# Minibinder design against an Actinomycetota pyridoxamine 5'-phosphate oxidase domain protein

The target is a pyridoxamine 5'-phosphate oxidase N-terminal domain-containing protein from Actinomycetota, possibly one domain of a longer chain. Its site spans helices, strands and loops, mixing hydrophobic surface with many charged residues.

Target sequence: MTDSENLDGCTLTENELEELFKKQVEGTFMWVNKDGQPFGVITYYLWSDGSFWFTCAEKRARVSAIRRNGYASFCITSKGTDLGTGKTASFRGPCKIHHDQSVLDWVLPEIARACRPESEEGAQEVFEHINTPNRIVLELTPEYRFDFDSAKMWERSGKRVPPGRYSGNSGGKSI

Starting 64-residue minibinder: NKVESKLKLLDILYKDDGQEVIMRRHQGVDDDDSSSSSEEDDELLAKMMKIKQEVIQLAKEEKQ

Here is the predicted structure of the unmutated complex.
Amino acid sequence: MTDSENLDGCTLTENELEELFKKQVEGTFMWVNKDGQPFGVITYYLWSDGSFWFTCAEKRARVSAIRRNGYASFCITSKGTDLGTGKTASFRGPCKIHHDQSVLDWVLPEIARACRPESEEGAQEVFEHINTPNRIVLELTPEYRFDFDSAKMWERSGKRVPPGRYSGNSGGKSI
Amino acid sequence: NKVESKLKLLDILYKDDGQEVIMRRHQGVDDDDSSSSSEEDDELLAKMMKIKQEVIQLAKEEKQ
Repeated sequence: MTDSENLDGCTLTENELEELFKKQVEGTFMWVNKDGQPFGVITYYLWSDGSFWFTCAEKRARVSAIRRNGYASFCITSKGTDLGTGKTASFRGPCKIHHDQSVLDWVLPEIARACRPESEEGAQEVFEHINTPNRIVLELTPEYRFDFDSAKMWERSGKRVPPGRYSGNSGGKSI
Repeated sequence: NKVESKLKLLDILYKDDGQEVIMRRHQGVDDDDSSSSSEEDDELLAKMMKIKQEVIQLAKEEKQ
């Protein structure tokens, strides 16, 4: 591992990941259709107990894909939060479909609250609209993660750019 | 703000199920066997349209 381009120093700490998951309200959920082609949607989620939790009607294409191949991906970014720019995290792992009421009873209210963290009334409205017959819950348990913070990479790159390589004044100050 | 709250609700419904329902009706069937129209999907679209009309009405009331 080389020091000059070591991207290990540009990843998120566990605390930064927890902050990202708690502050963000949506990400890209991705699956592979029956022809092996990937597709994804932006959707809301709950981070709890080491998994990402999602909900939709059972008949959605993503559910058919997961029933066929029990594996999905999820990607999240810090954009739109107060955590600065450039934080990203991508995950893939086993994805389980839950039909039982005990899972629905705790996940649906929590997803609704996660969608509207600053409004109890808004969260209740979301809950009432998503709590419909034939609703299911998806549980994505990450087994592989790739995360990156471009602000950290920029800082490390700036410290390693030799003087004069950009020419002109002190180049790195233009940032 | 009542208008912003209803817009957020509409956005959430769109990103949960509404995207797929609209996409299928606009573009036809997709790759997976979950495509046929249903009363549940019709009700979702009607609900989203009703919320849209409520936003329009609330916006008119706020200007008065």

The binder's first helix makes most of the starting contacts, running from target E125 and V126 past Y44 to R60 and A61. A loop and a second helix add others. All structures and outcomes here are computed, with nothing measured experimentally. Each variant is built on and compared with the template, the best design so far.

1. K15Q with Q19K gives a much poorer predicted binder. In the template, binder K15 forms a salt bridge with target E26, rests on I42 and shares a backbone hydrogen bond with T43. Binder Q19 hydrogen-bonds to the target's I42 backbone. The variant cannot be placed reliably, and either substitution could be responsible.

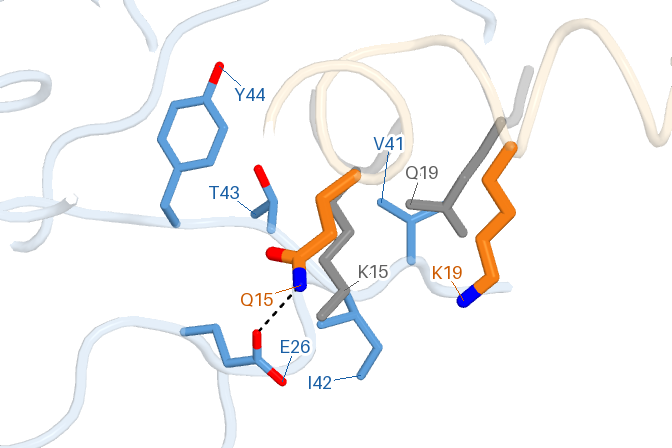
K15Q and Q19K near target E26, I42 and T43, with old side chains gray, new ones orange and target residues blue. Dashes in these pictures mark polar contacts in a single prediction; the text goes by what most predictions agree on, which may be fewer bonds.

2. With K8Y and L9V, predicted affinity decreases sharply. Binder K8 originally lies against target R116, and binder L9 against target E125, V126 and H129. The shorter valine may fill that patch poorly, but the new binding geometry is uncertain and neither substitution is isolated.

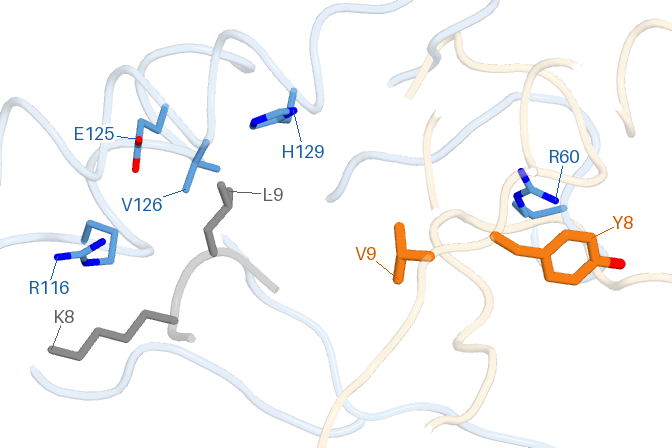
K8Y and L9V, overlaid on the template's pose, near target R116, E125, V126 and H129.

3. The K15T and D31H variant comes out far behind in the prediction, with no dependable placement. Binder D31 only grazes the target in the template, so suspicion falls on position 15, where threonine lacks the reach and charge to pair with target E26.

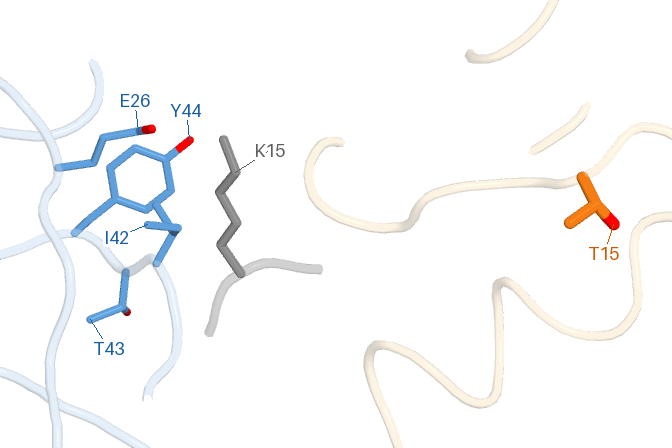
K15T, overlaid on the template's pose, beside target E26, I42, T43 and Y44.

4. S34W and D41Y leave predicted affinity about the same and are not kept. Neither aromatic side chain settles on the target, and binder D41's salt bridges to target K59 and R60 disappear. Binder K15 and D17 also lose hydrogen bonds. New loop contacts with target K34, K59 and A61 may compensate.

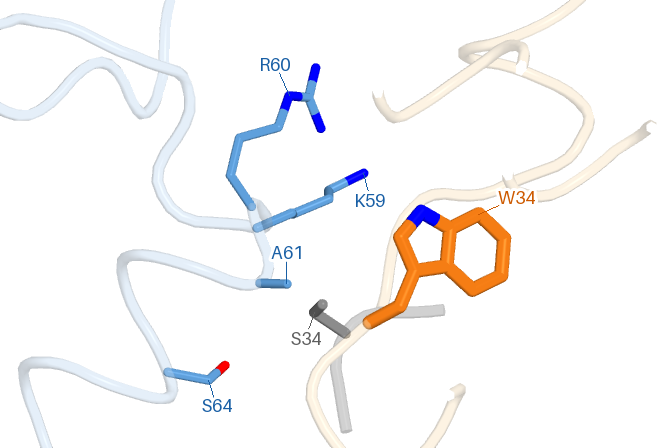
S34W with target K59, R60, A61 and S64.

5. E20D paired with I51W makes a poorer predicted binder. Binder E20 lies against target R60 and A61 and hydrogen-bonds to the A61 backbone. Aspartate gains a salt bridge to R60 but loses A61, perhaps for lack of reach. Binder W51 finds no lasting partner, and binder L9 loses touch with target H129.

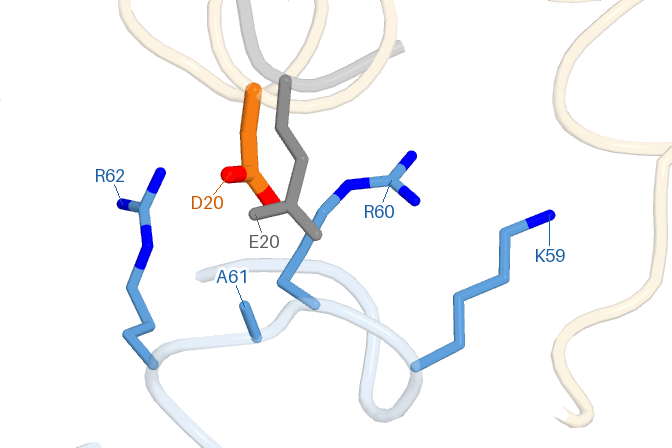
E20D beside target K59, R60, A61 and R62.

6. When E20D accompanies D33N, predicted affinity decreases. Binder D20 again touches target R60 without holding A61, although the new loop asparagine reaches target A61 and the K59 backbone. The repetition suggests that glutamate's extra length matters at position 20.

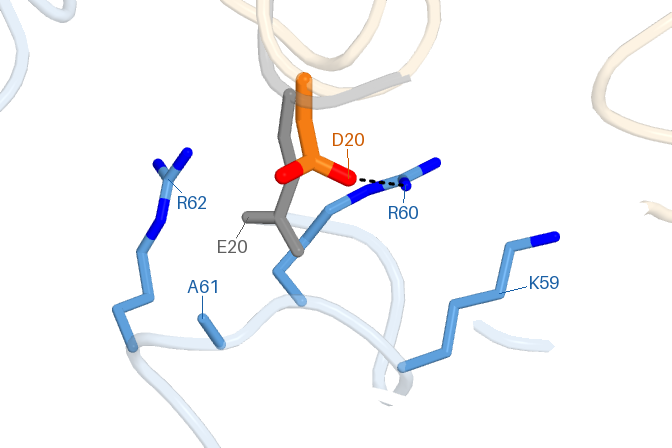
E20D with target residues K59 through R62.

7. E20R and V21L together come out behind in the prediction. The arginine gives up the hydrogen bond to target A61 and brings positive charge close to R60, which probably repels it. Binder D17 also loses target C56 and A57, while binder L21 makes no consistent contact.

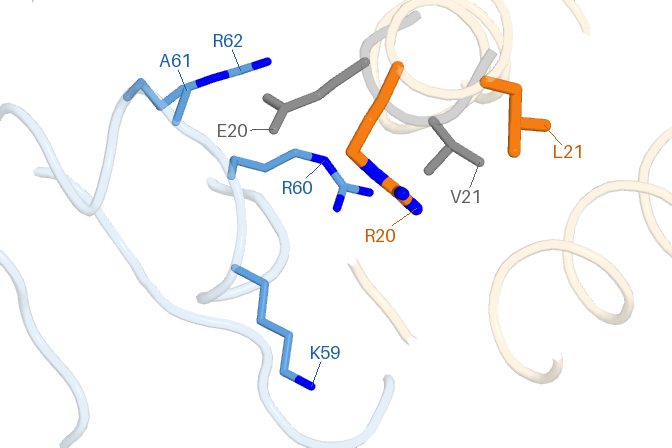
E20R and V21L near target R60 and A61.

8. The variant carrying D31G, D33Y and E40T is a poorer predicted binder. All three original residues only brush the target. Binder Y33 now rests on target A61, while binder D17 loses target C56. Removing three acids near a basic surface could be costly, but the contacts offer no clear explanation.

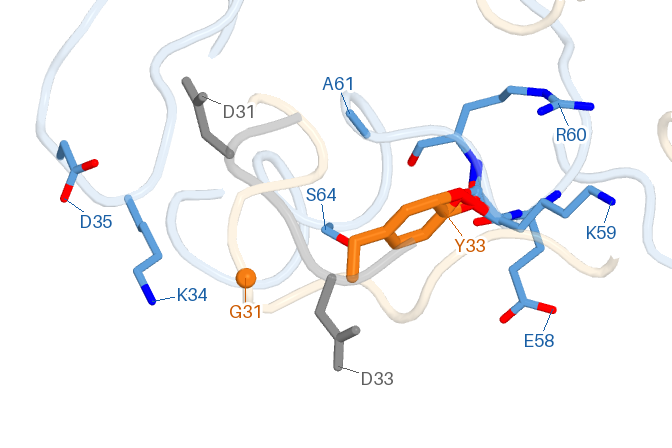
D31G and D33Y with target K34, K59, A61 and S64.

9. N1S, D30K and D42L come out roughly level in the prediction, so the template stands. None of these positions holds a steady target contact before or after, which fits their apparent tolerance. Nearby, binder D32 and D33 settle against target K34 and A61, respectively.

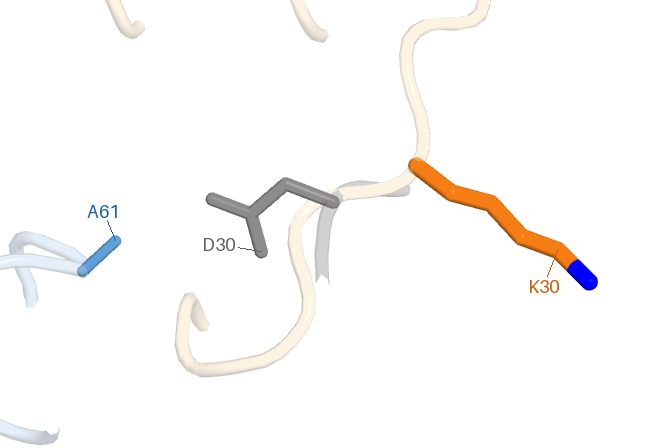
D30K shown with target A61.

10. After D31N and S34A, predicted affinity is essentially unchanged, and neither is retained. Both loop positions skim the target with either side chain. A new contact between binder D32 and target N33 brings no evident benefit.

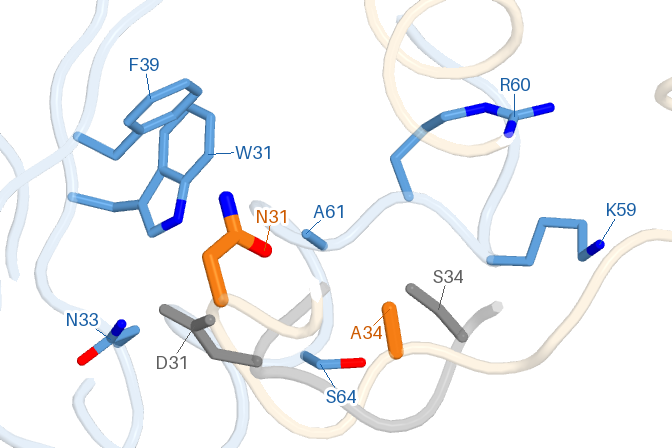
D31N and S34A near target N33, F39, K59 and A61.

11. Combining K15F, D17W and D31N yields a poorer predicted binder, whose position on the target is uncertain. In the template, binder D17 forms salt bridges with target R60 and R135 and hydrogen-bonds to the A57 backbone. Aromatic rings can reproduce neither those salt bridges nor binder K15's pairing with target E26. They are likelier causes than the previously tolerated D31N.

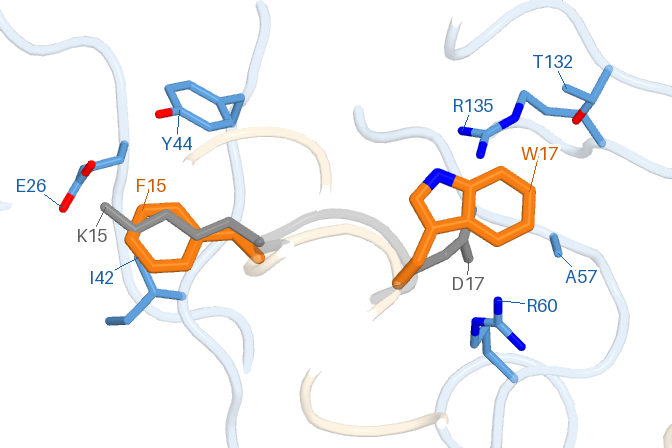
K15F and D17W among target E26, I42, A57, R60 and R135.

12. K8F plus R24K is about as good a predicted binder as the template and is not adopted. Phenylalanine removes a positive charge beside target R116 and lies against both C115 and R116. Binder I12 loses its own contact with R116, possibly offsetting any gain. Binder K24 has no stable partner.

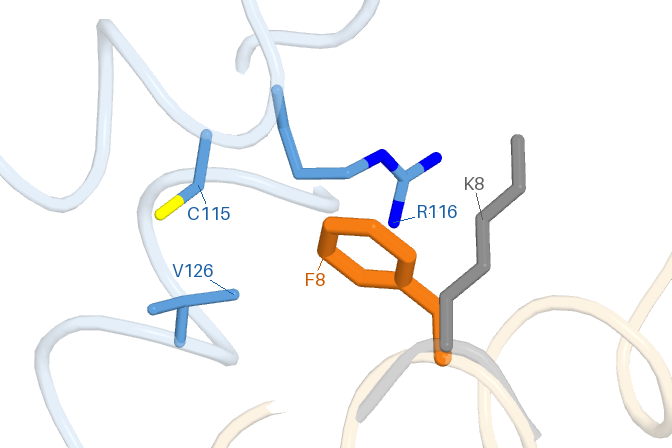
K8F beside target C115, R116 and V126.

13. With K15H, D33E and E40Q, predicted affinity decreases. Histidine preserves the contacts with target I42 and T43 and adds Y44, but loses the E26 salt bridge. Binder E33 reaches target A61, and binder Q40 hydrogen-bonds to the target's P133 backbone. The missing charge pair is a plausible cause, though binder R24 also approaches the like charges of target K59 and R60.

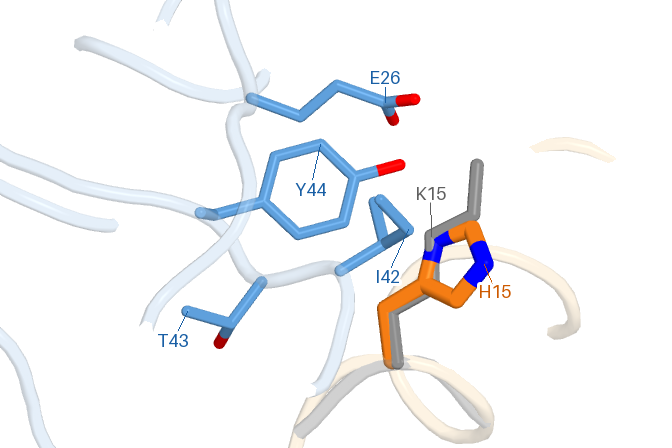
K15H with target E26, I42, T43 and Y44.

14. K8M and D30K come out ahead in the prediction, and this variant becomes the template. Methionine keeps the contact with target R116 without lysine's like charge, while binder K30 makes no steady contact. Since D30K showed no benefit in variant 9, K8M is the likelier contributor. Charge relief is an incomplete explanation, because K8F also provides it. Methionine may fit better by letting binder I12 stay against R116.

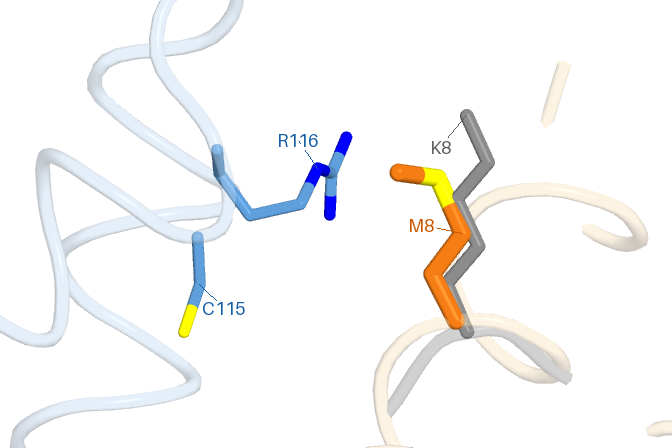
K8M next to target C115 and R116.

15. D16I with E20W produces a far poorer predicted binder. In the current template, binder D16 touches and hydrogen-bonds to target Y44 and forms a salt bridge with R135, while binder E20 holds the target's A61 backbone. Both acids give way to bulky hydrophobic residues, and no reliable pose emerges. Earlier results make E20W suspect, but β-branched isoleucine may also fit badly.

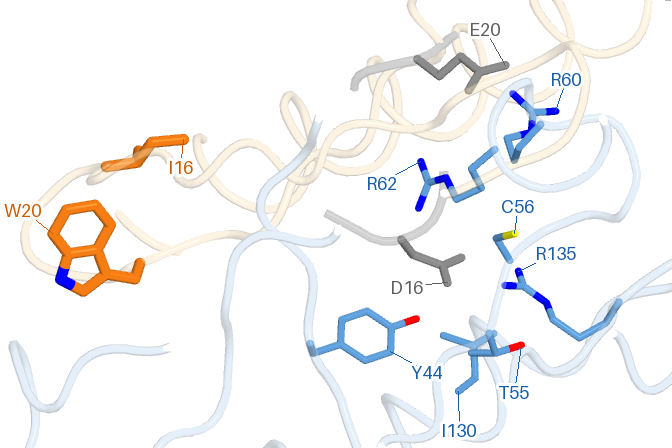
D16I and E20W, overlaid on the template's pose, near target Y44, T55, R60 and R135.

16. With D16M, R24K and S35E, predicted affinity increases greatly, and all three enter the template. Binder M16 exchanges aspartate's contacts with target Y44 and R135 for packing against T55 and a backbone hydrogen bond with R62. Binder E35 replaces serine's hydrogen bond to the target's K59 backbone with a salt bridge to that lysine. Position 24 remains unengaged. Binder D11 and K15 now contact target Y44, while binder Q19 releases target V41 and I42. Flexible hydrophobic packing and the added charge pair may both help, but their contributions cannot be separated.

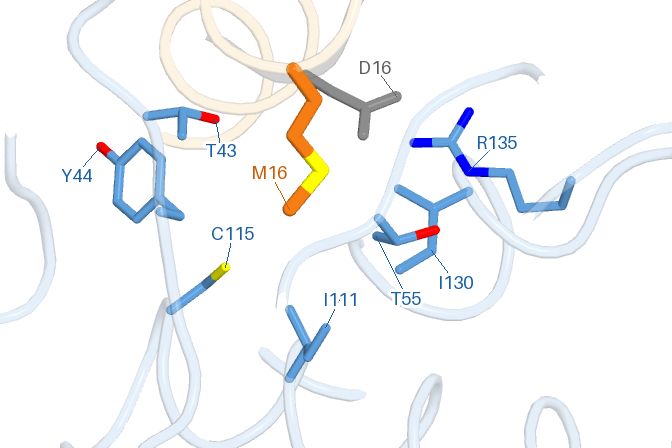
D16M among target Y44, T55, I111, I130 and R135.

Variant 16 is the best design overall and a much better predicted binder than the start. It carries K8M, D16M, R24K, D30K and S35E.

Final sequence: NKVESKLMLLDILYKMDGQEVIMKRHQGVKDDDSESSSEEDDELLAKMMKIKQEVIQLAKEEKQ

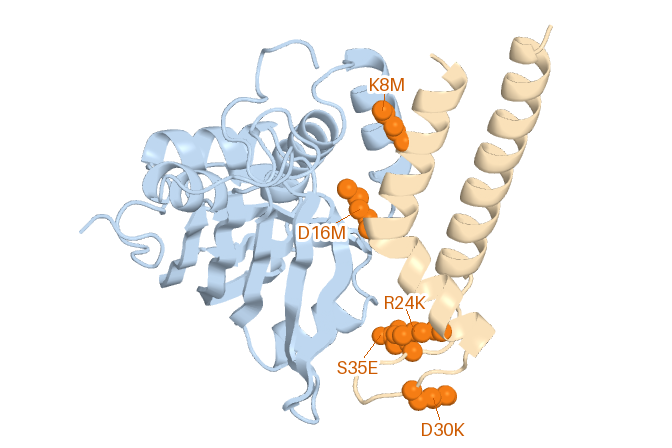
The final complex, with the target pale blue, the binder pale orange and side chains that differ from the start as orange spheres.

The predictions favor a first helix that combines hydrophobic packing with well-placed charges. Binder L9, I12 and L13 cover the surface formed by target Y44, C115, V126 and H129. Methionine appears to suit position 8, against target R116, and position 16, against target T55, although neither was tested alone. The favored charges are lysine at 15 for target E26, aspartate at 17 for target R60 and R135, and glutamate at 20 for the target's A61 backbone. In the loop, acids at 33 and 35 complement target R68 and K59.

The predictions argue against replacing binder K15 or E20, since every variant doing so falls behind, albeit always alongside other substitutions. More limited evidence discourages shortening L9, putting a large ring at 17 or removing several acids in and near the loop at once. Binder positions 1, 24, 30, 34 and 42 appear tolerant, and extra loop contacts alone are no dependable route to higher predicted affinity.